Student: The target is the ribosomal silencing factor RsfS from Chlamydiota.

Target sequence: MDPIELINIIAQIIYDKKGFNILALDVKGISSITDYLIIAEGSVERHVKAISNEIIEELKKLKEMPLQVEGRVDADWIVIDYLNVMVHLFKPEMRELYALERLWSEGKIIDLKIKVENQA

Starting binder: SLRMRYLKTALRIIKYFLRRALEHLRSQPEPNEELIRQAEEALREADELENDPDASDEEYEERIEKYIEFMLYVRRVQ

Computed backbone of the complex, before any changes:
């Protein structure tokens, strides 16, 4: 699947599951291990885990399987590695650890096409 | 402590990134043996830190910063 199309699908899933602070970055030429990042938050560990499960389940229907999932036990930070796209899901407190932002600080922001048509 | 739990989570995930970086370094047409050795040492040091029951928050923070700096350096020289 086209990586940009995959990014928008993942971002929509995150949004629909009430994930927030959703950011997508182009890191080609900056990262040696992936091309794109999606970064988002869930409010608590159970919410972070639920978002991760929904991503994995929905993408499986599209025959997109992760290489690896890290951090599911505590769910303070979950990484879902789709090779060319890497998903980072955080509790807010975990995302605020100052050193972590440096991993993606030089990435180019991607405009997401999230459908936000209702409020309730 | 809650902060130590976050730091332990961060170290585990950074180890995953170090492993991915090591795989990349080893796959290069002309592998940089010094960087490979440094990545291998970082992974060994991270394992030792995880097994140290007396390690402080500050030790974790310092080591996490060291590994992030290393990954950024590897990224920049490629």
């Amino acid at each position: 699947m086209d990586p940009i199309e995959l990014i928008n699908i993942i971002a929509q899933i995150i949004y629909d599951k009430k994930g927030f602070n959703i950011l997508a970055l182009d890191v080609k030429g900056i990262s040696s291990i992936t091309d794109y990042l999606i970064i988002a938050e869930g409010s608590v560990e159970r919410h972070v885990k639920a978002i991760s499960n929904e991503i994995i389940e929905e993408l499986k229907k599209l025959k997109e399987m992760p290489l690896q999932v890290e951090g599911r036990v505590d769910a303070d930070w979950i990484v879902i590695d789709y090779l060319n796209v890497m998903v980072h899901l955080f509790k807010p407190e975990m995302r605020e650890l100052y050193a972590l932002e440096r991993l993606w600080s030089e990435g180019k922001i991607i405009d997401l096409k999230i459908k936000v048509e209702n409020q309730a | 402590s809650l902060r130590m739990r976050y730091l332990k989570t961060a170290l585990r995930i950074i180890k995953y990134f170090l492993r991915r970086a090591l795989e990349h370094l080893r796959s290069q047409p002309e592998p940089n043996e010094e960087l490979i050795r440094q990545a291998e040492e970082a992974l060994r040091e991270a394992d030792e830190l995880e097994n140290d029951p007396d390690a402080s928050d500050e030790e974790y923070e310092e080591r996490i910063e060291k590994y992030i700096e290393f990954m950024l350096y590897v990224r920049r020289v490629q």

All structures and outcomes here are computed predictions, so real binding may differ.

What happens in the first step, binder Ile13 to Phe?

Tutor: Ile13, in helix 1, rests against target Trp77 and Val79. With Phe, predicted affinity is far lower. No reliable bound arrangement emerges, perhaps because the ring is too bulky here.

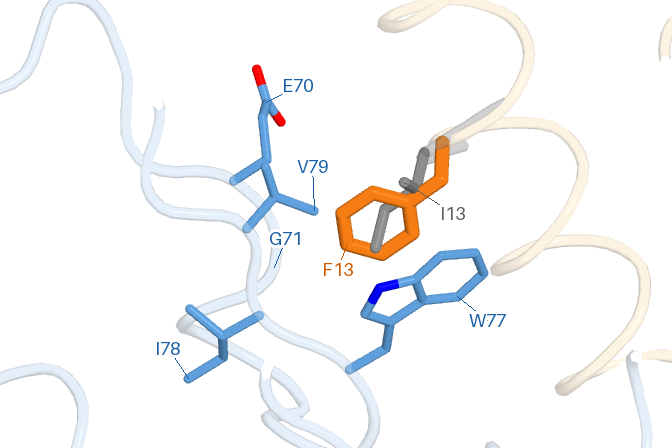
Ile13 to Phe, with the old side chain gray, the new one orange, and target residues including Trp77 and Val79 blue. Only one of the repeated predictions is pictured each time, with dashes for its possible hydrogen bonds; some don't hold up in repeat predictions, and the text doesn't count them.

Student: What about Ile14 to Glu, Arg20 to Lys and Leu72 to Lys together?

Tutor: Ile14 has no lasting target contact. Arg20 salt-bridges to target Asp81 and hydrogen-bonds to Ile33's backbone, while Leu72, in helix 3, lies against target Arg102. This is a much poorer predicted binder. It cannot be placed confidently, and no single edit can be blamed.

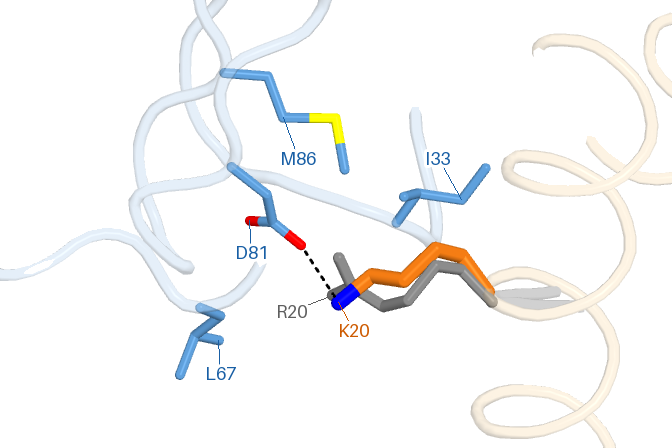
Arg20 to Lys near target Ile33 and Asp81.

Student: And Leu2 to Tyr?

Tutor: Leu2, at the start of helix 1, makes no consistent contact. Predicted affinity is about the same. Tyr doesn't engage the target either, which likely explains it.

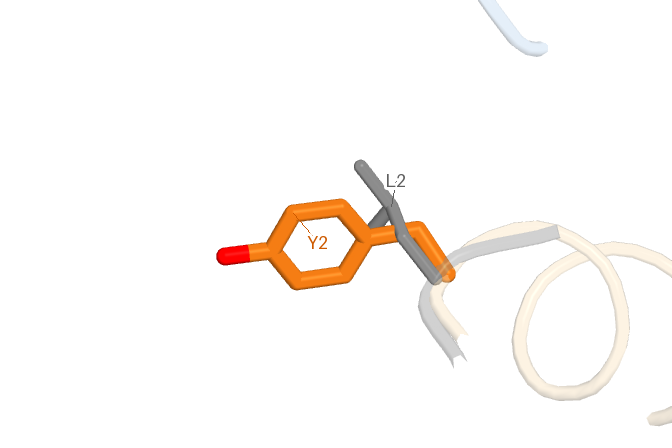
Leu2 to Tyr, with no target residue close enough to draw.

Student: What does Ala10 to Phe do?

Tutor: Ala10, in helix 1, touches target Trp77. The edit is predicted to be harmful. Phe also reaches target Met94, Tyr98 and Leu100, but binder Phe17 loses target Leu103, so the added bulk may disturb neighboring packing.

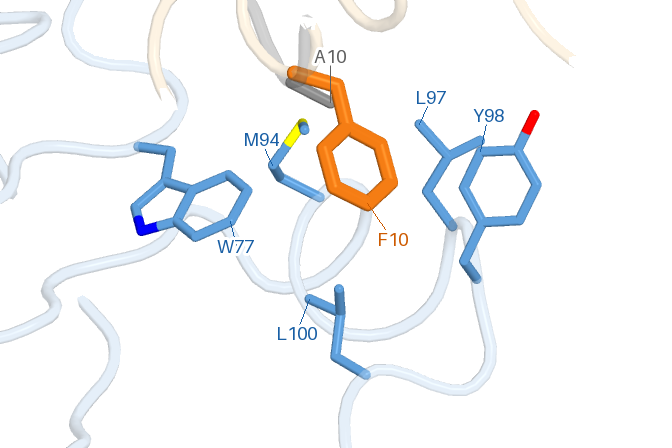
Ala10 to Phe among target Trp77, Met94, Tyr98 and Leu100.

Student: How about Tyr16 to Ile, Arg20 to Tyr and Arg75 to Met?

Tutor: Tyr16 lies against target Gln68 and Glu70 and hydrogen-bonds to Asp81, the partner of binder Arg20. Arg75, in helix 3, bonds to target Glu106 and the backbones of Ile30 and Leu103. The variant is far inferior by the score. No dependable complex is predicted, possibly because those polar links are disrupted together.

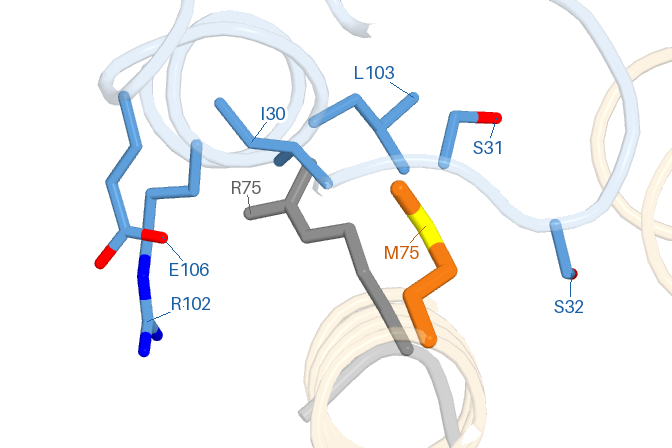
Arg75 to Met, laid onto the earlier design's pose, near target Ile30, Leu103 and Glu106.

Student: What comes of Gln78 to Ser?

Tutor: Gln78, the binder's terminal residue, only grazes target Ser32. The edit is predicted to be harmless. Ser holds no stable contact, suggesting this end contributes little.

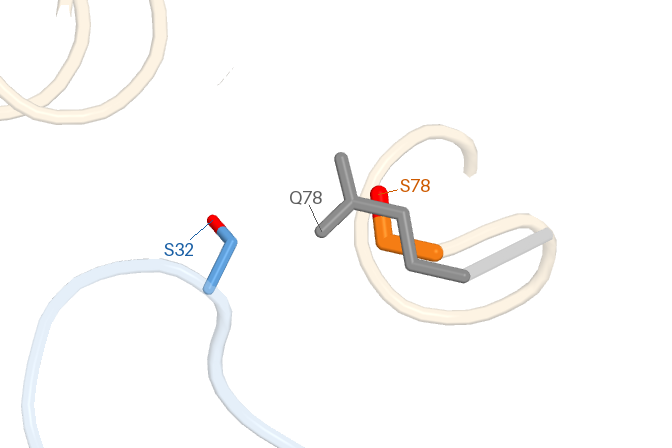
Gln78 to Ser near target Ser32.

Student: And Tyr6 to Ala?

Tutor: Tyr6, in helix 1, covers target Asp76, Glu93 and Met94 and hydrogen-bonds to Lys91. Predicted affinity is much lower with Ala. The binder finds no convincing placement, probably because a methyl group cannot cover that patch.

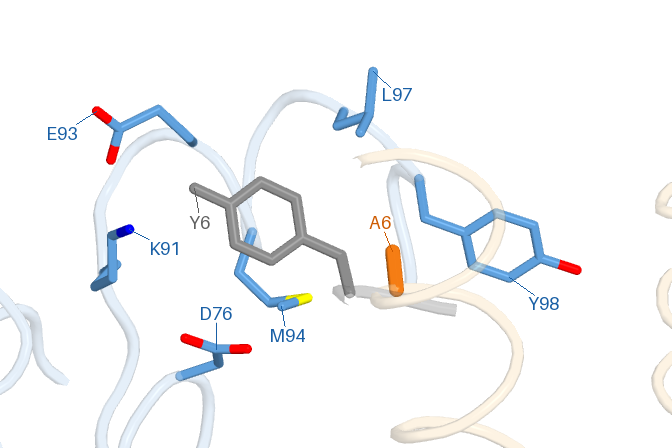
Tyr6 to Ala near target Asp76, Lys91, Glu93 and Met94.

Student: What about Met71 to Tyr?

Tutor: Met71, in helix 3, just brushes target Leu103. Predicted affinity is higher, so this replaces the starting binder as the best design so far. Tyr sits against target Ile33 and Leu103, and its ring plausibly fills that hydrophobic patch better. Binder His24 also gains contact with target Ile33, although binder Phe17 loses Ile33 and Met86.

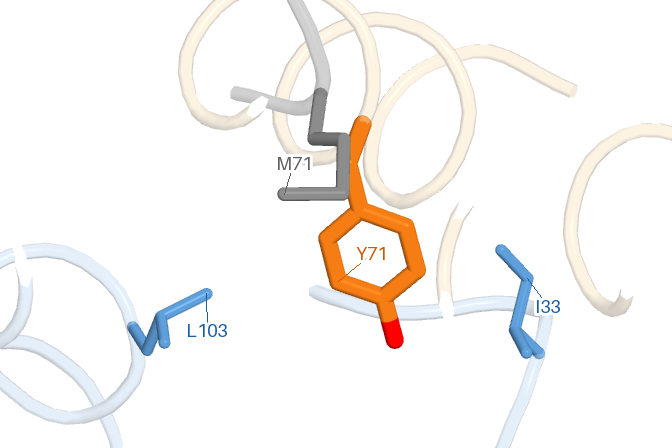
Met71 to Tyr beside target Ile33 and Leu103.

Student: With Tyr71 carried forward, what do Tyr6 to Leu, Ala10 to Ile and Ala21 to Leu do?

Tutor: Tyr6 holds the same patch, Ala10 now skims target Trp77 and Met94, and Ala21, further along helix 1, skims target Ile33. This step is predicted to be very harmful. Leu6 touches target Asp76, Met94 and Leu97 without the Lys91 bond, Ile10 presses on Trp77 and Met94, and Leu21 makes only glancing contact. Crowding at position 10 would fit the earlier Phe result, but that edit isn't isolated.

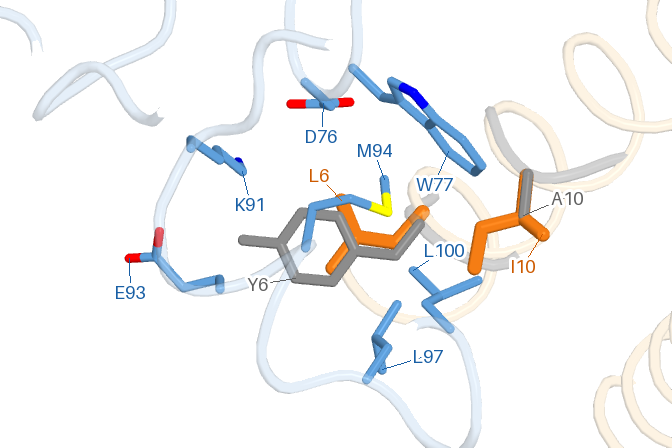
Tyr6 to Leu and Ala10 to Ile near target Asp76, Trp77 and Met94.

Student: And Tyr6 to Leu alone?

Tutor: This replaces the ring on target Asp76, Glu93 and Met94, and the bond to Lys91. Predicted affinity hardly moves, and Tyr6 stays. Leu preserves the packing, so bulk seems to matter more than the hydrogen bond. Leu6 alone therefore doesn't explain the previous step.

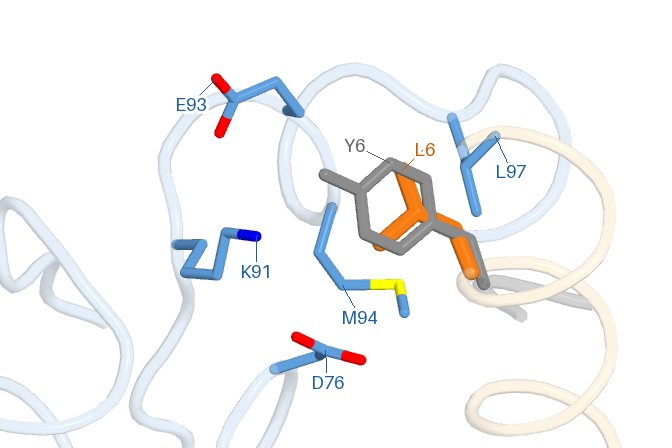
Tyr6 to Leu near target Asp76, Glu93 and Met94.

Student: How do Glu40 to Arg, Tyr71 to Gln and Gln78 to Arg fare?

Tutor: Glu40, in helix 2, has no regular target partner, Tyr71 covers target Ile33 and Leu103, and Gln78 grazes Ser32. The result is a far poorer predicted binder. Neither Arg adds a firm contact, and Gln71 lets go of the hydrophobic patch, a likely but unproven cause.

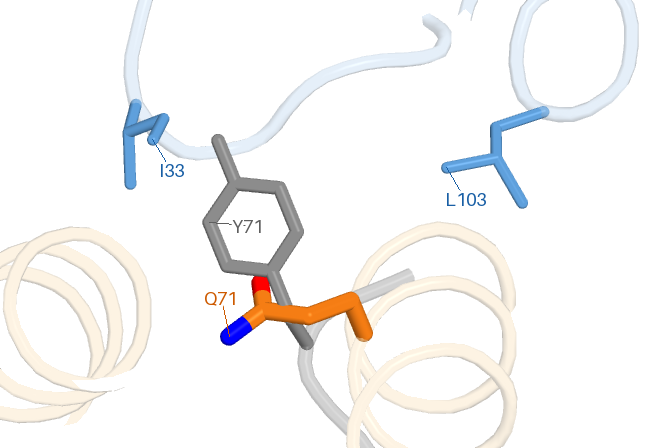
Tyr71 to Gln near target Ile33 and Leu103.

Student: What happens with Phe17 to Leu?

Tutor: Phe17, in helix 1, nestles among target Trp77, Val79, His88 and Leu103. Leu is inferior by the score. It reaches only target Met86, while binder Ile68 loses target Ala99 and Leu100, and binder Tyr71 loses Leu103. Packing appears to loosen in this design.

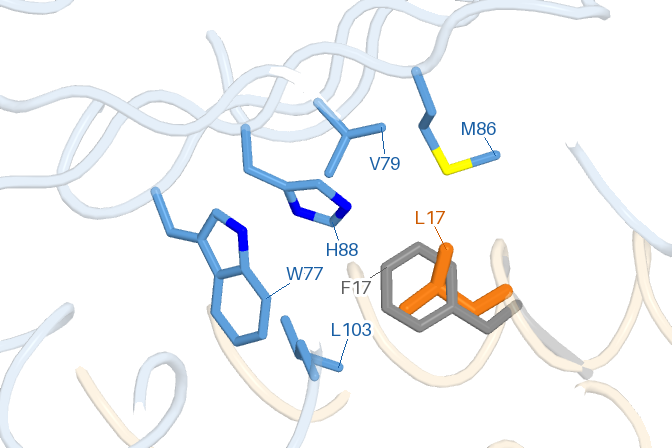
Phe17 to Leu among target Trp77, Val79, Met86, His88 and Leu103.

Student: And Tyr6 to Asp, Glu69 to Asp and Leu72 to Ile?

Tutor: Tyr6 lies over target Asp76, Glu93 and Met94. In helix 3, Glu69 salt-bridges to target Arg102, and Leu72 touches Arg102 and Leu103. Predicted affinity is far lower. Asp69 keeps the bridge, but Ile72 loses Leu103 and Asp6 puts negative charge beside target Asp76. Repulsion and reduced packing may both contribute.

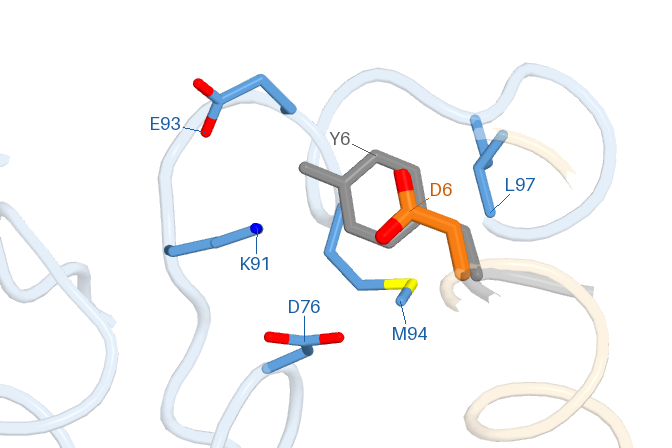
Tyr6 to Asp near target Asp76, Glu93 and Met94.

Student: What about Phe17 to Leu, Ala21 to Leu and Arg75 to Glu?

Tutor: Phe17 occupies the site around target Trp77, and Ala21 skims Ile33. Arg75 now touches target Ser31 and Ile33 and hydrogen-bonds to Ser32 and Leu103's backbone. This is a better predicted binder, and all three edits enter the best design so far. Leu17 again touches target Met86, Leu21 brushes Ser32 and Ile33, and Glu75 hydrogen-bonds to both the side chain and backbone of Ser32. Since Leu17 alone is predicted to be harmful, the other edits apparently compensate. Glu75's bonds are a plausible reason, but its effect can't be separated from Leu21's.

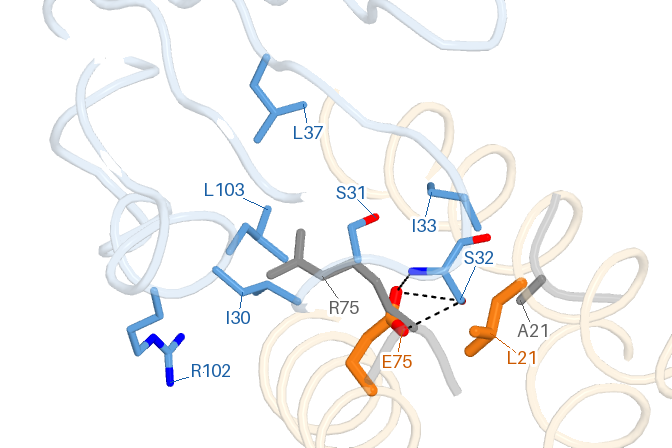
Arg75 to Glu and Ala21 to Leu near target Ser31, Ser32 and Ile33.

Student: What does Glu75 to Asp do?

Tutor: Glu75 rests on target Ser31 and bonds to Ser32. The two designs are about level by the score, and Glu stays. Asp retains the hydrogen bonds, suggesting either length of acidic side chain suits this target loop.

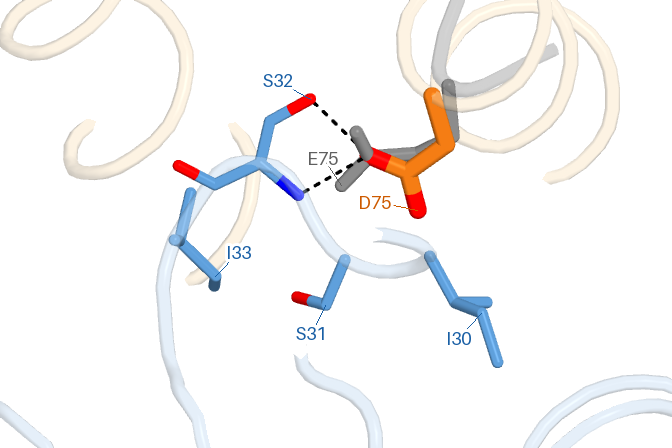
Glu75 to Asp beside target Ser31 and Ser32.

Student: And Tyr16 to Ile alone?

Tutor: Tyr16 still lies across target Gln68, Glu70 and Asp81, hydrogen-bonding to Asp81. The edit is predicted to be very harmful. Ile keeps Gln68 and Glu70 but loses Asp81, so Tyr's reach and hydroxyl probably matter.

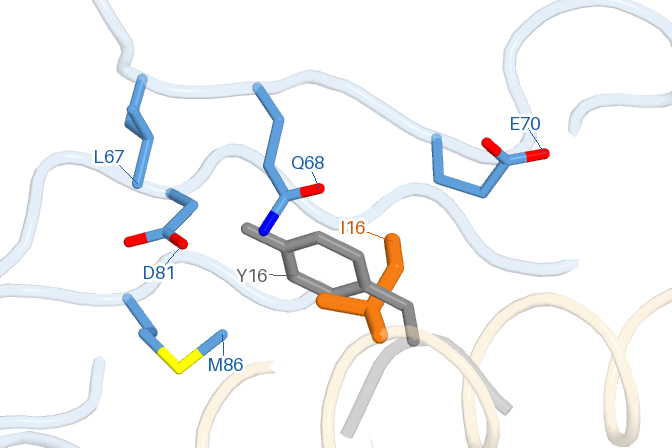
Tyr16 to Ile near target Gln68, Glu70 and Asp81.

Student: Which design is best overall?

Tutor: The one carrying Phe17 to Leu, Ala21 to Leu, Met71 to Tyr and Arg75 to Glu. Its predicted affinity is far higher than the starting binder's, and its interface is modelled with confidence.

Final binder: SLRMRYLKTALRIIKYLLRRLLEHLRSQPEPNEELIRQAEEALREADELENDPDASDEEYEERIEKYIEFYLYVERVQ

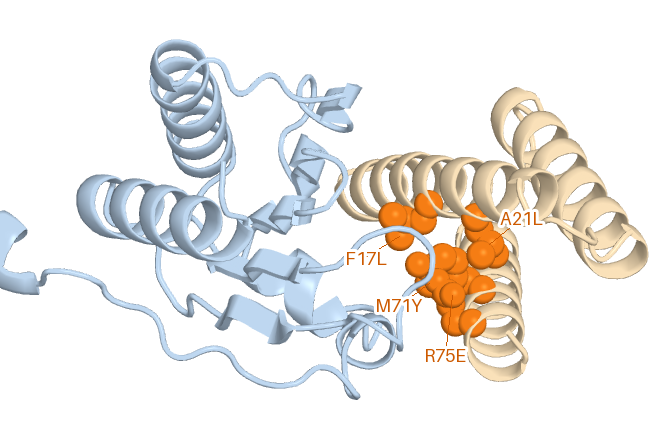
The final complex, with the target pale blue, the binder pale orange, and side chains that differ from the start as orange spheres.

Student: So what does this target want from a binder?

Tutor: Along binder helix 1, the predictions favor Tyr or Leu at 6 against target Met94, a small Ala10 and an aliphatic Ile13 against Trp77, and Tyr16 bonding to Asp81. Binder Arg5 pairs with target Glu45 and Asp76, and binder Arg20 with Asp81, though neither arginine is edited alone.

In helix 3, they favor Tyr71 on target Ile33 and, alongside Leu17 and Leu21, Glu or Asp at 75 bonding to target Ser32. Binder Leu72 also touches target Leu103, and binder Glu65 pairs with Arg102.

They argue against Ala at 6, Phe at 10 or 13, Ile at 16, and Leu17 without its companion edits. Asp at 6 and Gln at 71 also look unfavorable, though that evidence comes only from combined edits.